# Editing a minibinder against MftB

The target is the bacterial mycofactocin biosynthesis chaperone MftB: MRSESVCLLNEGVQVRSERFGLLFYDYRGPRLYFLPTKDLIKDHFFNGKHTVSNLIEYICAKHREWPCLMVKKWLNHALDMLEGKGLIYEQSVC

The starting design is a minibinder of 65 residues: GNGSEKPIIMSAEAAREMVRDYAPFMPAKKAEKAKEEVEEIIKKNGGVTLREAFRVLKKYFPLFQ

Modelled complex:
Amino acid sequence: MRSESVCLLNEGVQVRSERFGLLFYDYRGPRLYFLPTKDLIKDHFFNGKHTVSNLIEYICAKHREWPCLMVKKWLNHALDMLEGKGLIYEQSVC
Amino acid sequence: GNGSEKPIIMSAEAAREMVRDYAPFMPAKKAEKAKEEVEEIIKKNGGVTLREAFRVLKKYFPLFQ
Repeated sequence: MRSESVCLLNEGVQVRSERFGLLFYDYRGPRLYFLPTKDLIKDHFFNGKHTVSNLIEYICAKHREWPCLMVKKWLNHALDMLEGKGLIYEQSVC
Repeated sequence: GNGSEKPIIMSAEAAREMVRDYAPFMPAKKAEKAKEEVEEIIKKNGGVTLREAFRVLKKYFPLFQ
């Protein structure tokens, strides 16, 4: 998984934070996809200002009662899923 | 006033896809129940609202409980 990467929206895709997660609009489809995340991932994560590692650390600090390995596993899966759907792509910052 | 905002509705296809994407993080029995609940909502309503989708995951996906 790409802890040293940022995630960006693919061309034609927009994201918005909603009460229960993230709502992706893909204008190429057209397609609407909802990712239930609670408030764990903000729509601004996808503007490329924070790495995957930064987000994992943030979530684990906010939820110290959760095993950080489980947070990492879930987040990596969610991002791989979004990439596989063509909604986001990763970009290495190193 | 109630009802000034329409709920955002996932298509049946999108709702089924969401459940399949989360199934690997659930025990097999809970994944099965999540799929069944989503199918019941689709049967009743033709689609699944964002609130309904999250409610199903809250029941069966441990991290959200």

The site on the target spans strands and loops carrying E18, F20, L23, F34 and P36, and a helical stretch carrying K73, W74, H77, M81 and K85. The binder meets it with an early loop, helices 1 and 3, and a tail loop.

None of these binders has been made or tested, so structures and outcomes alike are computed rather than measured. Each step edits the current lead, meaning the best design so far, and is judged against it.

Step 1. What verdict would you give F to M at position 25 for binding the target? Prediction: favourable; binding goes up. In helix 1, the binder's F25 lies against target K73, W74 and H77, and methionine keeps the last two in this model. With no new partner to explain the gain, we can only infer that a flexible chain fits beside those rings better than another ring does. The edit is kept.

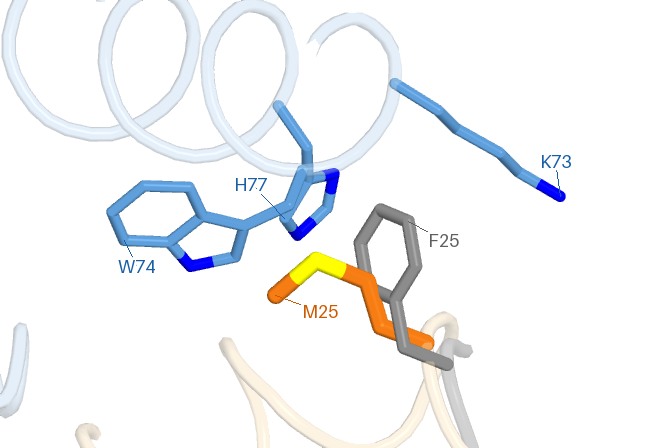
F to M at position 25 beside target K73, W74 and H77, with the old side chain gray, the new one orange and target residues blue. Throughout, dashed lines are the polar contacts of just the one model drawn; the description keeps to bonds found in a majority of the models.

Step 2. Could you tell me whether D to L at position 21 improves affinity? Prediction: no, affinity drops. From helix 1, the binder's D21 makes a salt bridge with target K85 and hydrogen bonds to target Y33 and, through the backbone, H77. Leucine trades these for packing against target W74, H77 and A78, and the binder shifts. The added nonpolar contact apparently cannot repay the lost polar bonds, and D21 stays.

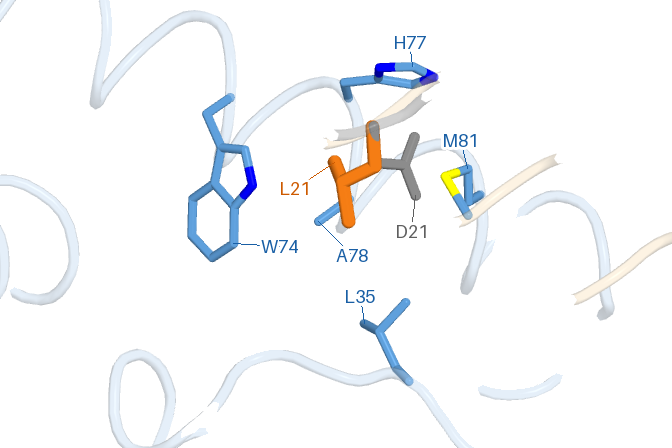
D to L at position 21 near target W74, H77, A78 and M81, with the old binder laid onto the new pose.

Step 3. How would binding shift if the binder took on Y to N at position 22? Prediction: it would likely weaken. This helix 1 tyrosine covers target L35 and P36 and hydrogen bonds to the proline's backbone. Asparagine only grazes that proline, and is probably too short and polar to cover the patch. The current lead stands.

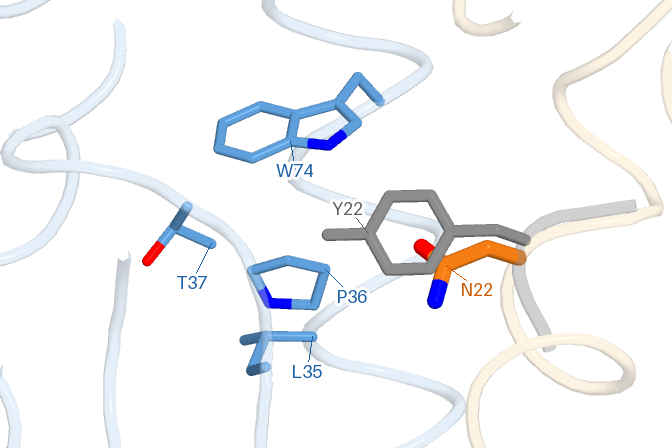
Y to N at position 22, with target L35, P36, T37 and W74.

Step 4. Now, M to L at position 10: good idea or bad idea for binding? Prediction: good idea, affinity rises. Both side chains reach from the early loop to target F34, so the contacts alone do not explain the gain. Perhaps leucine, being less flexible, gives up less freedom on settling against the ring. L10 joins the current lead.

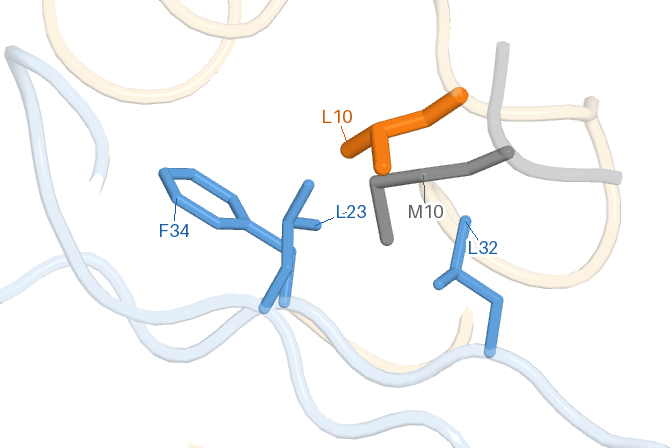
M to L at position 10, with target L23, L32 and F34.

Step 5. What is your verdict on D to E at position 21, R to A at position 51 and L to Y at position 57 together? Prediction: unfavourable; binding goes down. The glutamate still pairs with target K85, the alanine still touches target F20, and the tyrosine adds a hydrogen bond to target W74. However, binder Y22 loses its hydrogen bond to target P36, and binder F64 leaves target P36 and T37. The larger residue at 57 may disturb its neighbours, but no edit is isolated, and none is kept.

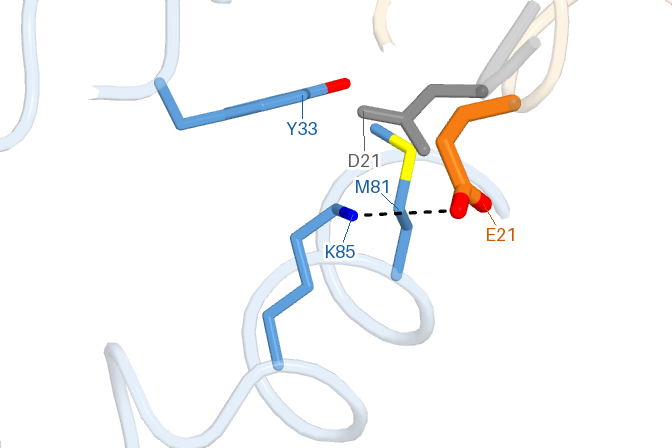
D to E at position 21, with target Y33, M81 and K85.

Step 6. Can you tell me whether Y to L at position 22, L to V at position 57 and F to L at position 61 improve affinity? Prediction: yes, affinity improves. Binder L22 and V57 both still touch target P36, and binder L61 stays on target W74, although the tyrosine's hydrogen bonds are gone. Elsewhere, binder L50, F54 and L63 gain target F20, P36 and M70, respectively. Smaller nonpolar side chains may let the surfaces settle together. The credit belongs to the set, and all three carry forward.

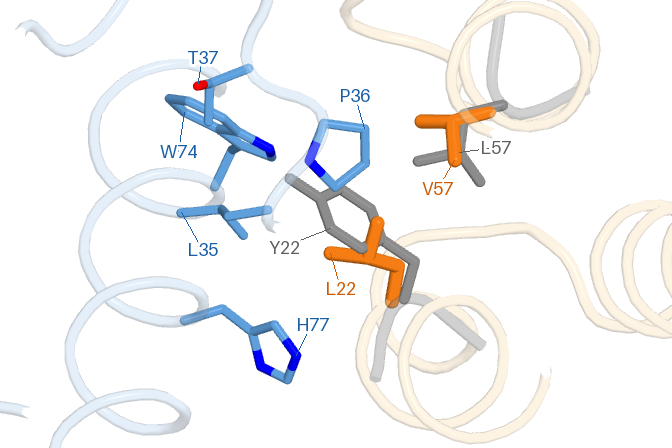
Y to L at position 22 and L to V at position 57, with target L35, P36 and W74.

Step 7. What would happen to binding with L to Y at position 50? Prediction: it would likely weaken sharply. In helix 3, the leucine rests against target E18, F20 and F34. Tyrosine keeps these and reaches target L23, but binder I8 loses its hold on target E18 and L23. The ring seems to take room that the early loop needs, so L50 remains.

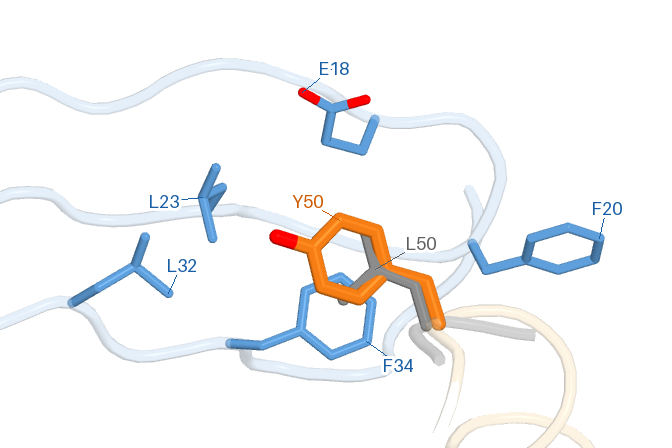
L to Y at position 50, with target E18, F20, L23 and F34.

Step 8. Take M to F at position 18, D to E at position 21 and M to F at position 25: good idea or bad? Prediction: bad idea; binding drops steeply. In the current lead, these helix 1 residues touch target P36, K85 and W74, among others. The variant cannot be placed reliably on the target, so its contacts are unknown and crowding by two new rings is only a guess. The set is dropped.

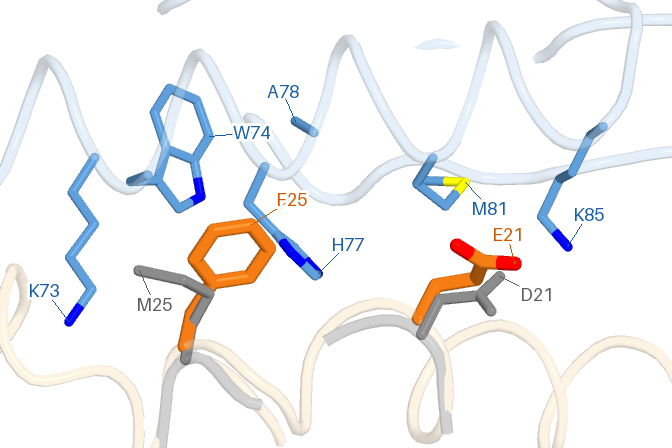
D to E at position 21 and M to F at position 25, laid onto the earlier pose near target W74, H77 and K85.

Step 9. How would you judge L to I at position 50? Prediction: neutral; binding is flat. Isoleucine meets the same target residues as leucine: E18, F20 and F34. This spot appears to tolerate different branching when size and nonpolar character are preserved. The current lead keeps its leucine.

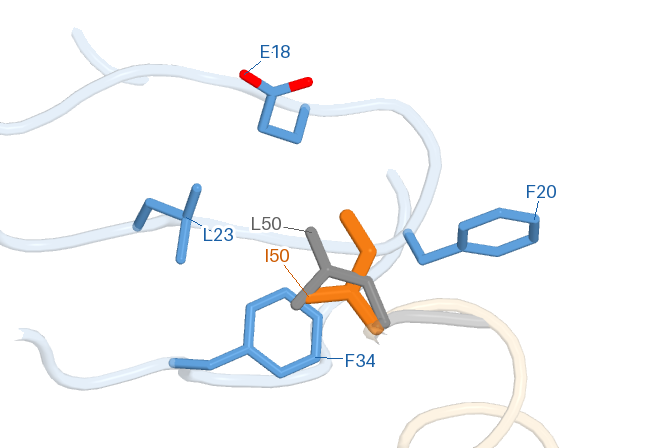
L to I at position 50, with target E18, F20, L23 and F34.

Step 10. Would you tell me whether L to I at position 10, P to I at position 24 and L to K at position 50 improve affinity? Prediction: no, affinity falls a long way. The isoleucines preserve contact with target F34 and H77. Lysine gains a salt bridge with target E18 but leaves target F20, and binder I8 again parts from target E18 and L23. A charge may be costly in this largely nonpolar patch, though the other edits could contribute. None is retained.

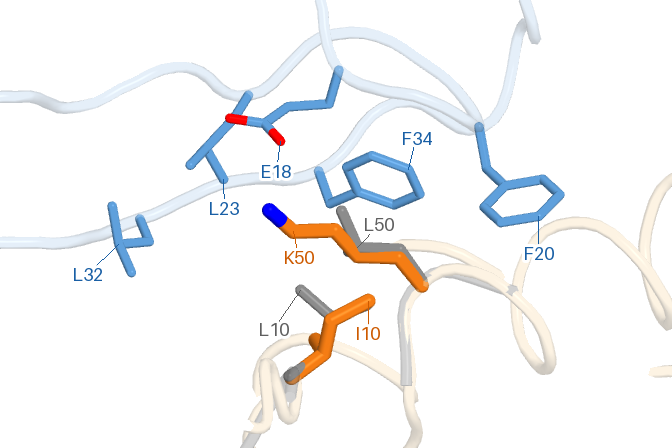
L to K at position 50 and L to I at position 10, with target E18, F20, L23 and F34.

Step 11. How would binding respond to L to S at position 10, P to T at position 24 and V to W at position 57? Prediction: it would probably weaken greatly. Threonine hydrogen bonds to target H77 and tryptophan spreads across target P36, T37 and W74. Yet serine lets go of target F34, and binder D21 loses its backbone hydrogen bond to target H77. Uncovering the phenylalanine and adding bulk at 57 are both plausible causes. The current lead is unchanged.

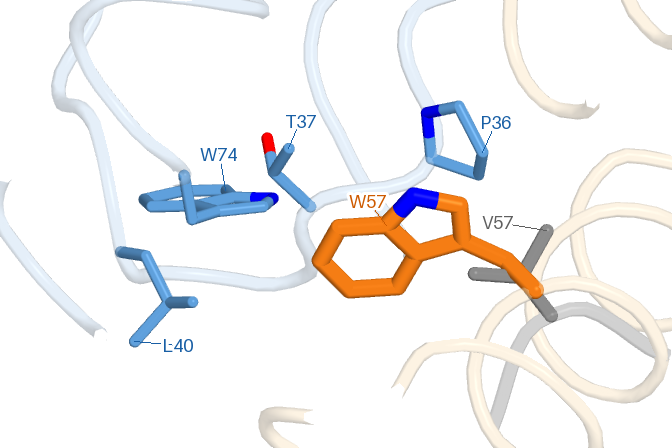
V to W at position 57, with target P36, T37, L40 and W74.

Step 12. And I to T at position 9: good idea or bad idea? Prediction: neither, really; binding holds steady. Although its neighbours in the early loop touch the target, position 9 makes no lasting contact with either side chain, which probably explains the indifference. The edit is not carried forward.

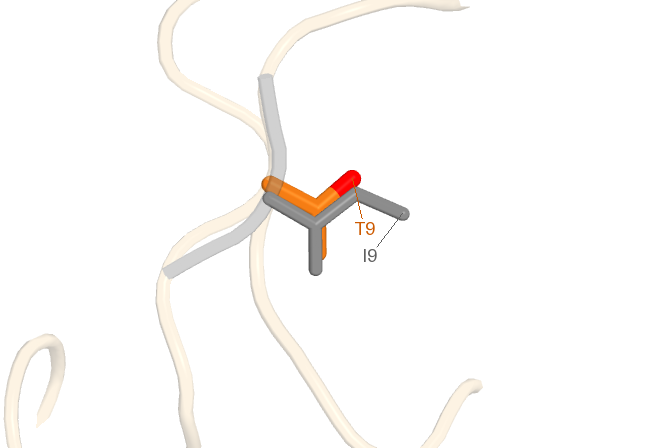
I to T at position 9, with no target residue close enough to draw.

Step 13. What verdict goes to E to R at position 17, M to F at position 18 and D to A at position 21? Prediction: strongly unfavourable; binding goes far down. In the current lead, binder E17 forms salt bridges with target R31 and K85, and binder D21 shares that lysine. The variant has no trustworthy placement to inspect. Removing both acids and facing positive charges with arginine could hurt, as could the ring at 18. All three edits are discarded.

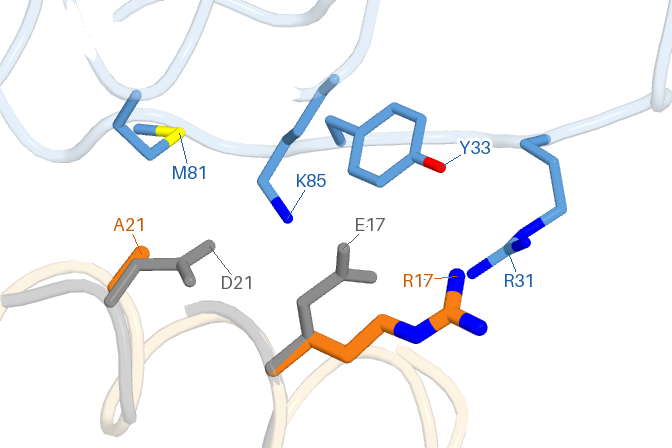
D to A at position 21 and E to R at position 17, laid onto the earlier pose near target R31, Y33, M81 and K85.

Step 14. Can anyone say whether E to L at position 17, R to V at position 51 and F to H at position 64 improve affinity? Prediction: no, affinity drops heavily. The original residues touch separate parts of the site, with binder F64 nestled against target L40, W66 and W74. The more polar histidine may suit that patch poorly, but the modelled complex is too uncertain to show new contacts or assign blame. We stay with the current lead.

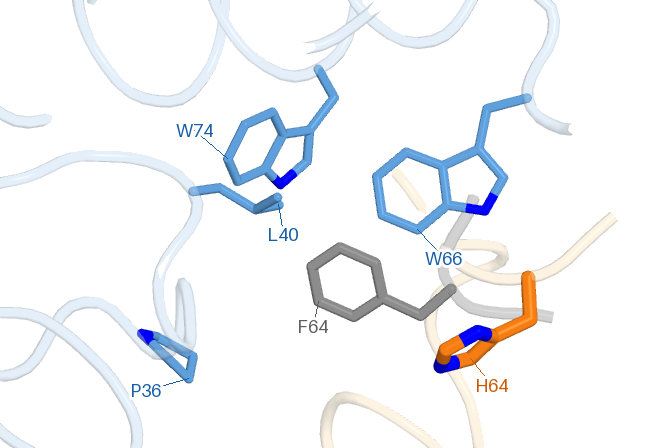
F to H at position 64, laid onto the earlier pose near target P36, L40, W66 and W74.

Step 15. How would binding shift with R to I at position 51, F to I at position 54 and F to M at position 64? Prediction: it would likely be much weaker. Position 51 loses target F20, position 54 exchanges target P36 and K38 for F34, and position 64 moves off target L40 and W66 toward the P36 loop. Binder L50 and A53 also lose contacts. The two phenylalanines may keep helix 3 and the tail seated, though neither is tested alone. These edits are left behind.

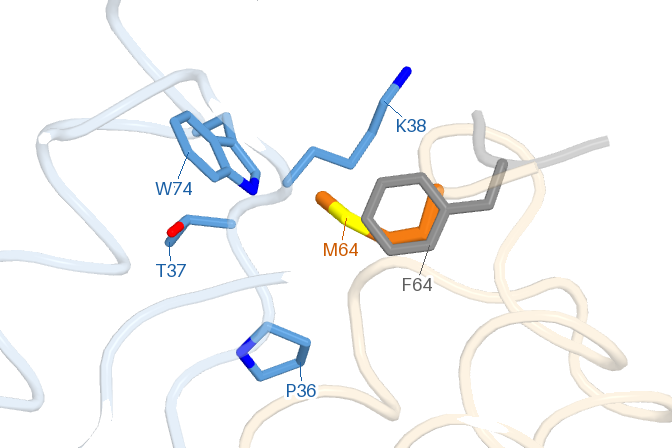
F to M at position 64 near target P36, T37, K38 and W74, with the old binder laid onto the new pose.

Step 16. Consider M to Y at position 25: good idea or bad? Prediction: bad idea; binding drops. Methionine in the current lead spans target K73, W74 and H77, while tyrosine holds only the histidine, albeit with a hydrogen bond. Binder D21 and P24 lose their own contacts with that histidine. As in step 1, a rigid ring seems the poorer fit, and M25 stays.

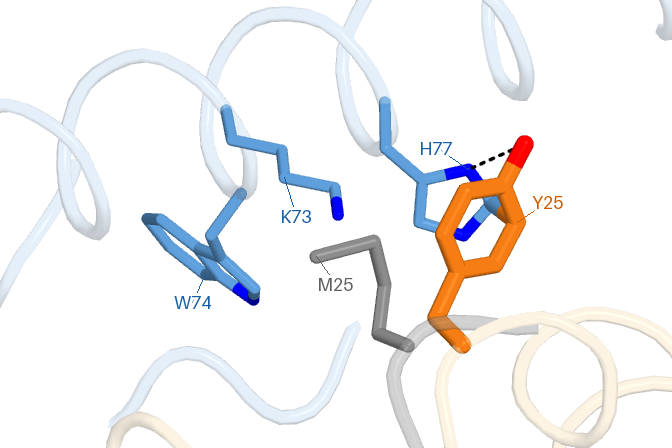
M to Y at position 25, with target K73, W74 and H77.

Step 17. What verdict would you give E to M at position 17? Prediction: neutral; binding is about level. Methionine gives up the salt bridges with target R31 and K85 but still lies along target Y33 and K85. Those bridges may be worth little overall, as is common where water competes for the charges. The current lead retains E17.

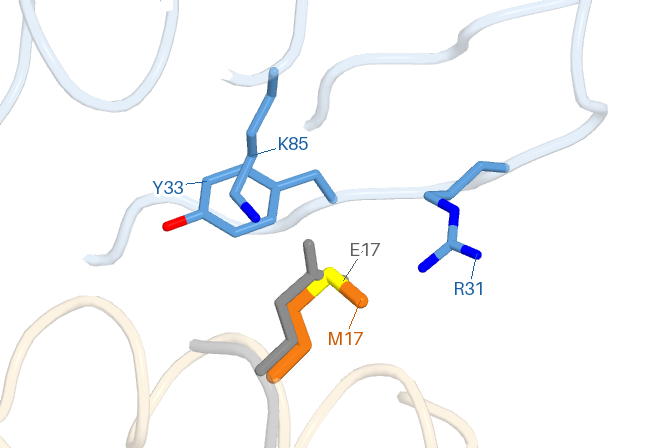
E to M at position 17, with target R31, Y33 and K85.

The best design overall is the one from step 6, carrying L10, L22, M25, V57 and L61. Its interface is modelled with confidence, and it is predicted to bind far better than the start.

Its sequence is: GNGSEKPIILSAEAAREMVRDLAPMMPAKKAEKAKEEVEEIIKKNGGVTLREAFRVVKKYLPLFQ

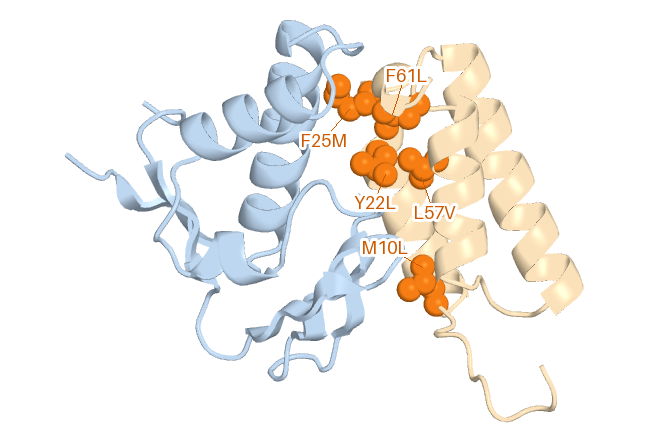
The whole final complex, with the target pale blue, the binder pale orange and side chains that differ from the start as orange spheres.

So what does MftB want from a binder? The predictions favour nonpolar side chains of moderate size: leucine at 10 against target F34, methionine at 25 against target W74 and H77, and leucine or isoleucine at 50 by target F20 and F34. As a group, they also favour binder L22 and V57 over target P36, with binder L61 on target W74.

At position 21, near target K85, they prefer aspartate to leucine, while position 17 accepts glutamate or methionine. Binder M18, F54 and F64 look worth keeping, though that evidence comes only from combined edits.

The predictions argue against aromatic rings at 25, tyrosine at 50 and asparagine at 22, and less directly against large rings at 18 or 57, serine at 10 and lysine at 50. A new hydrogen bond or salt bridge is no assurance of better predicted binding, so always ask what the neighbouring residues lose.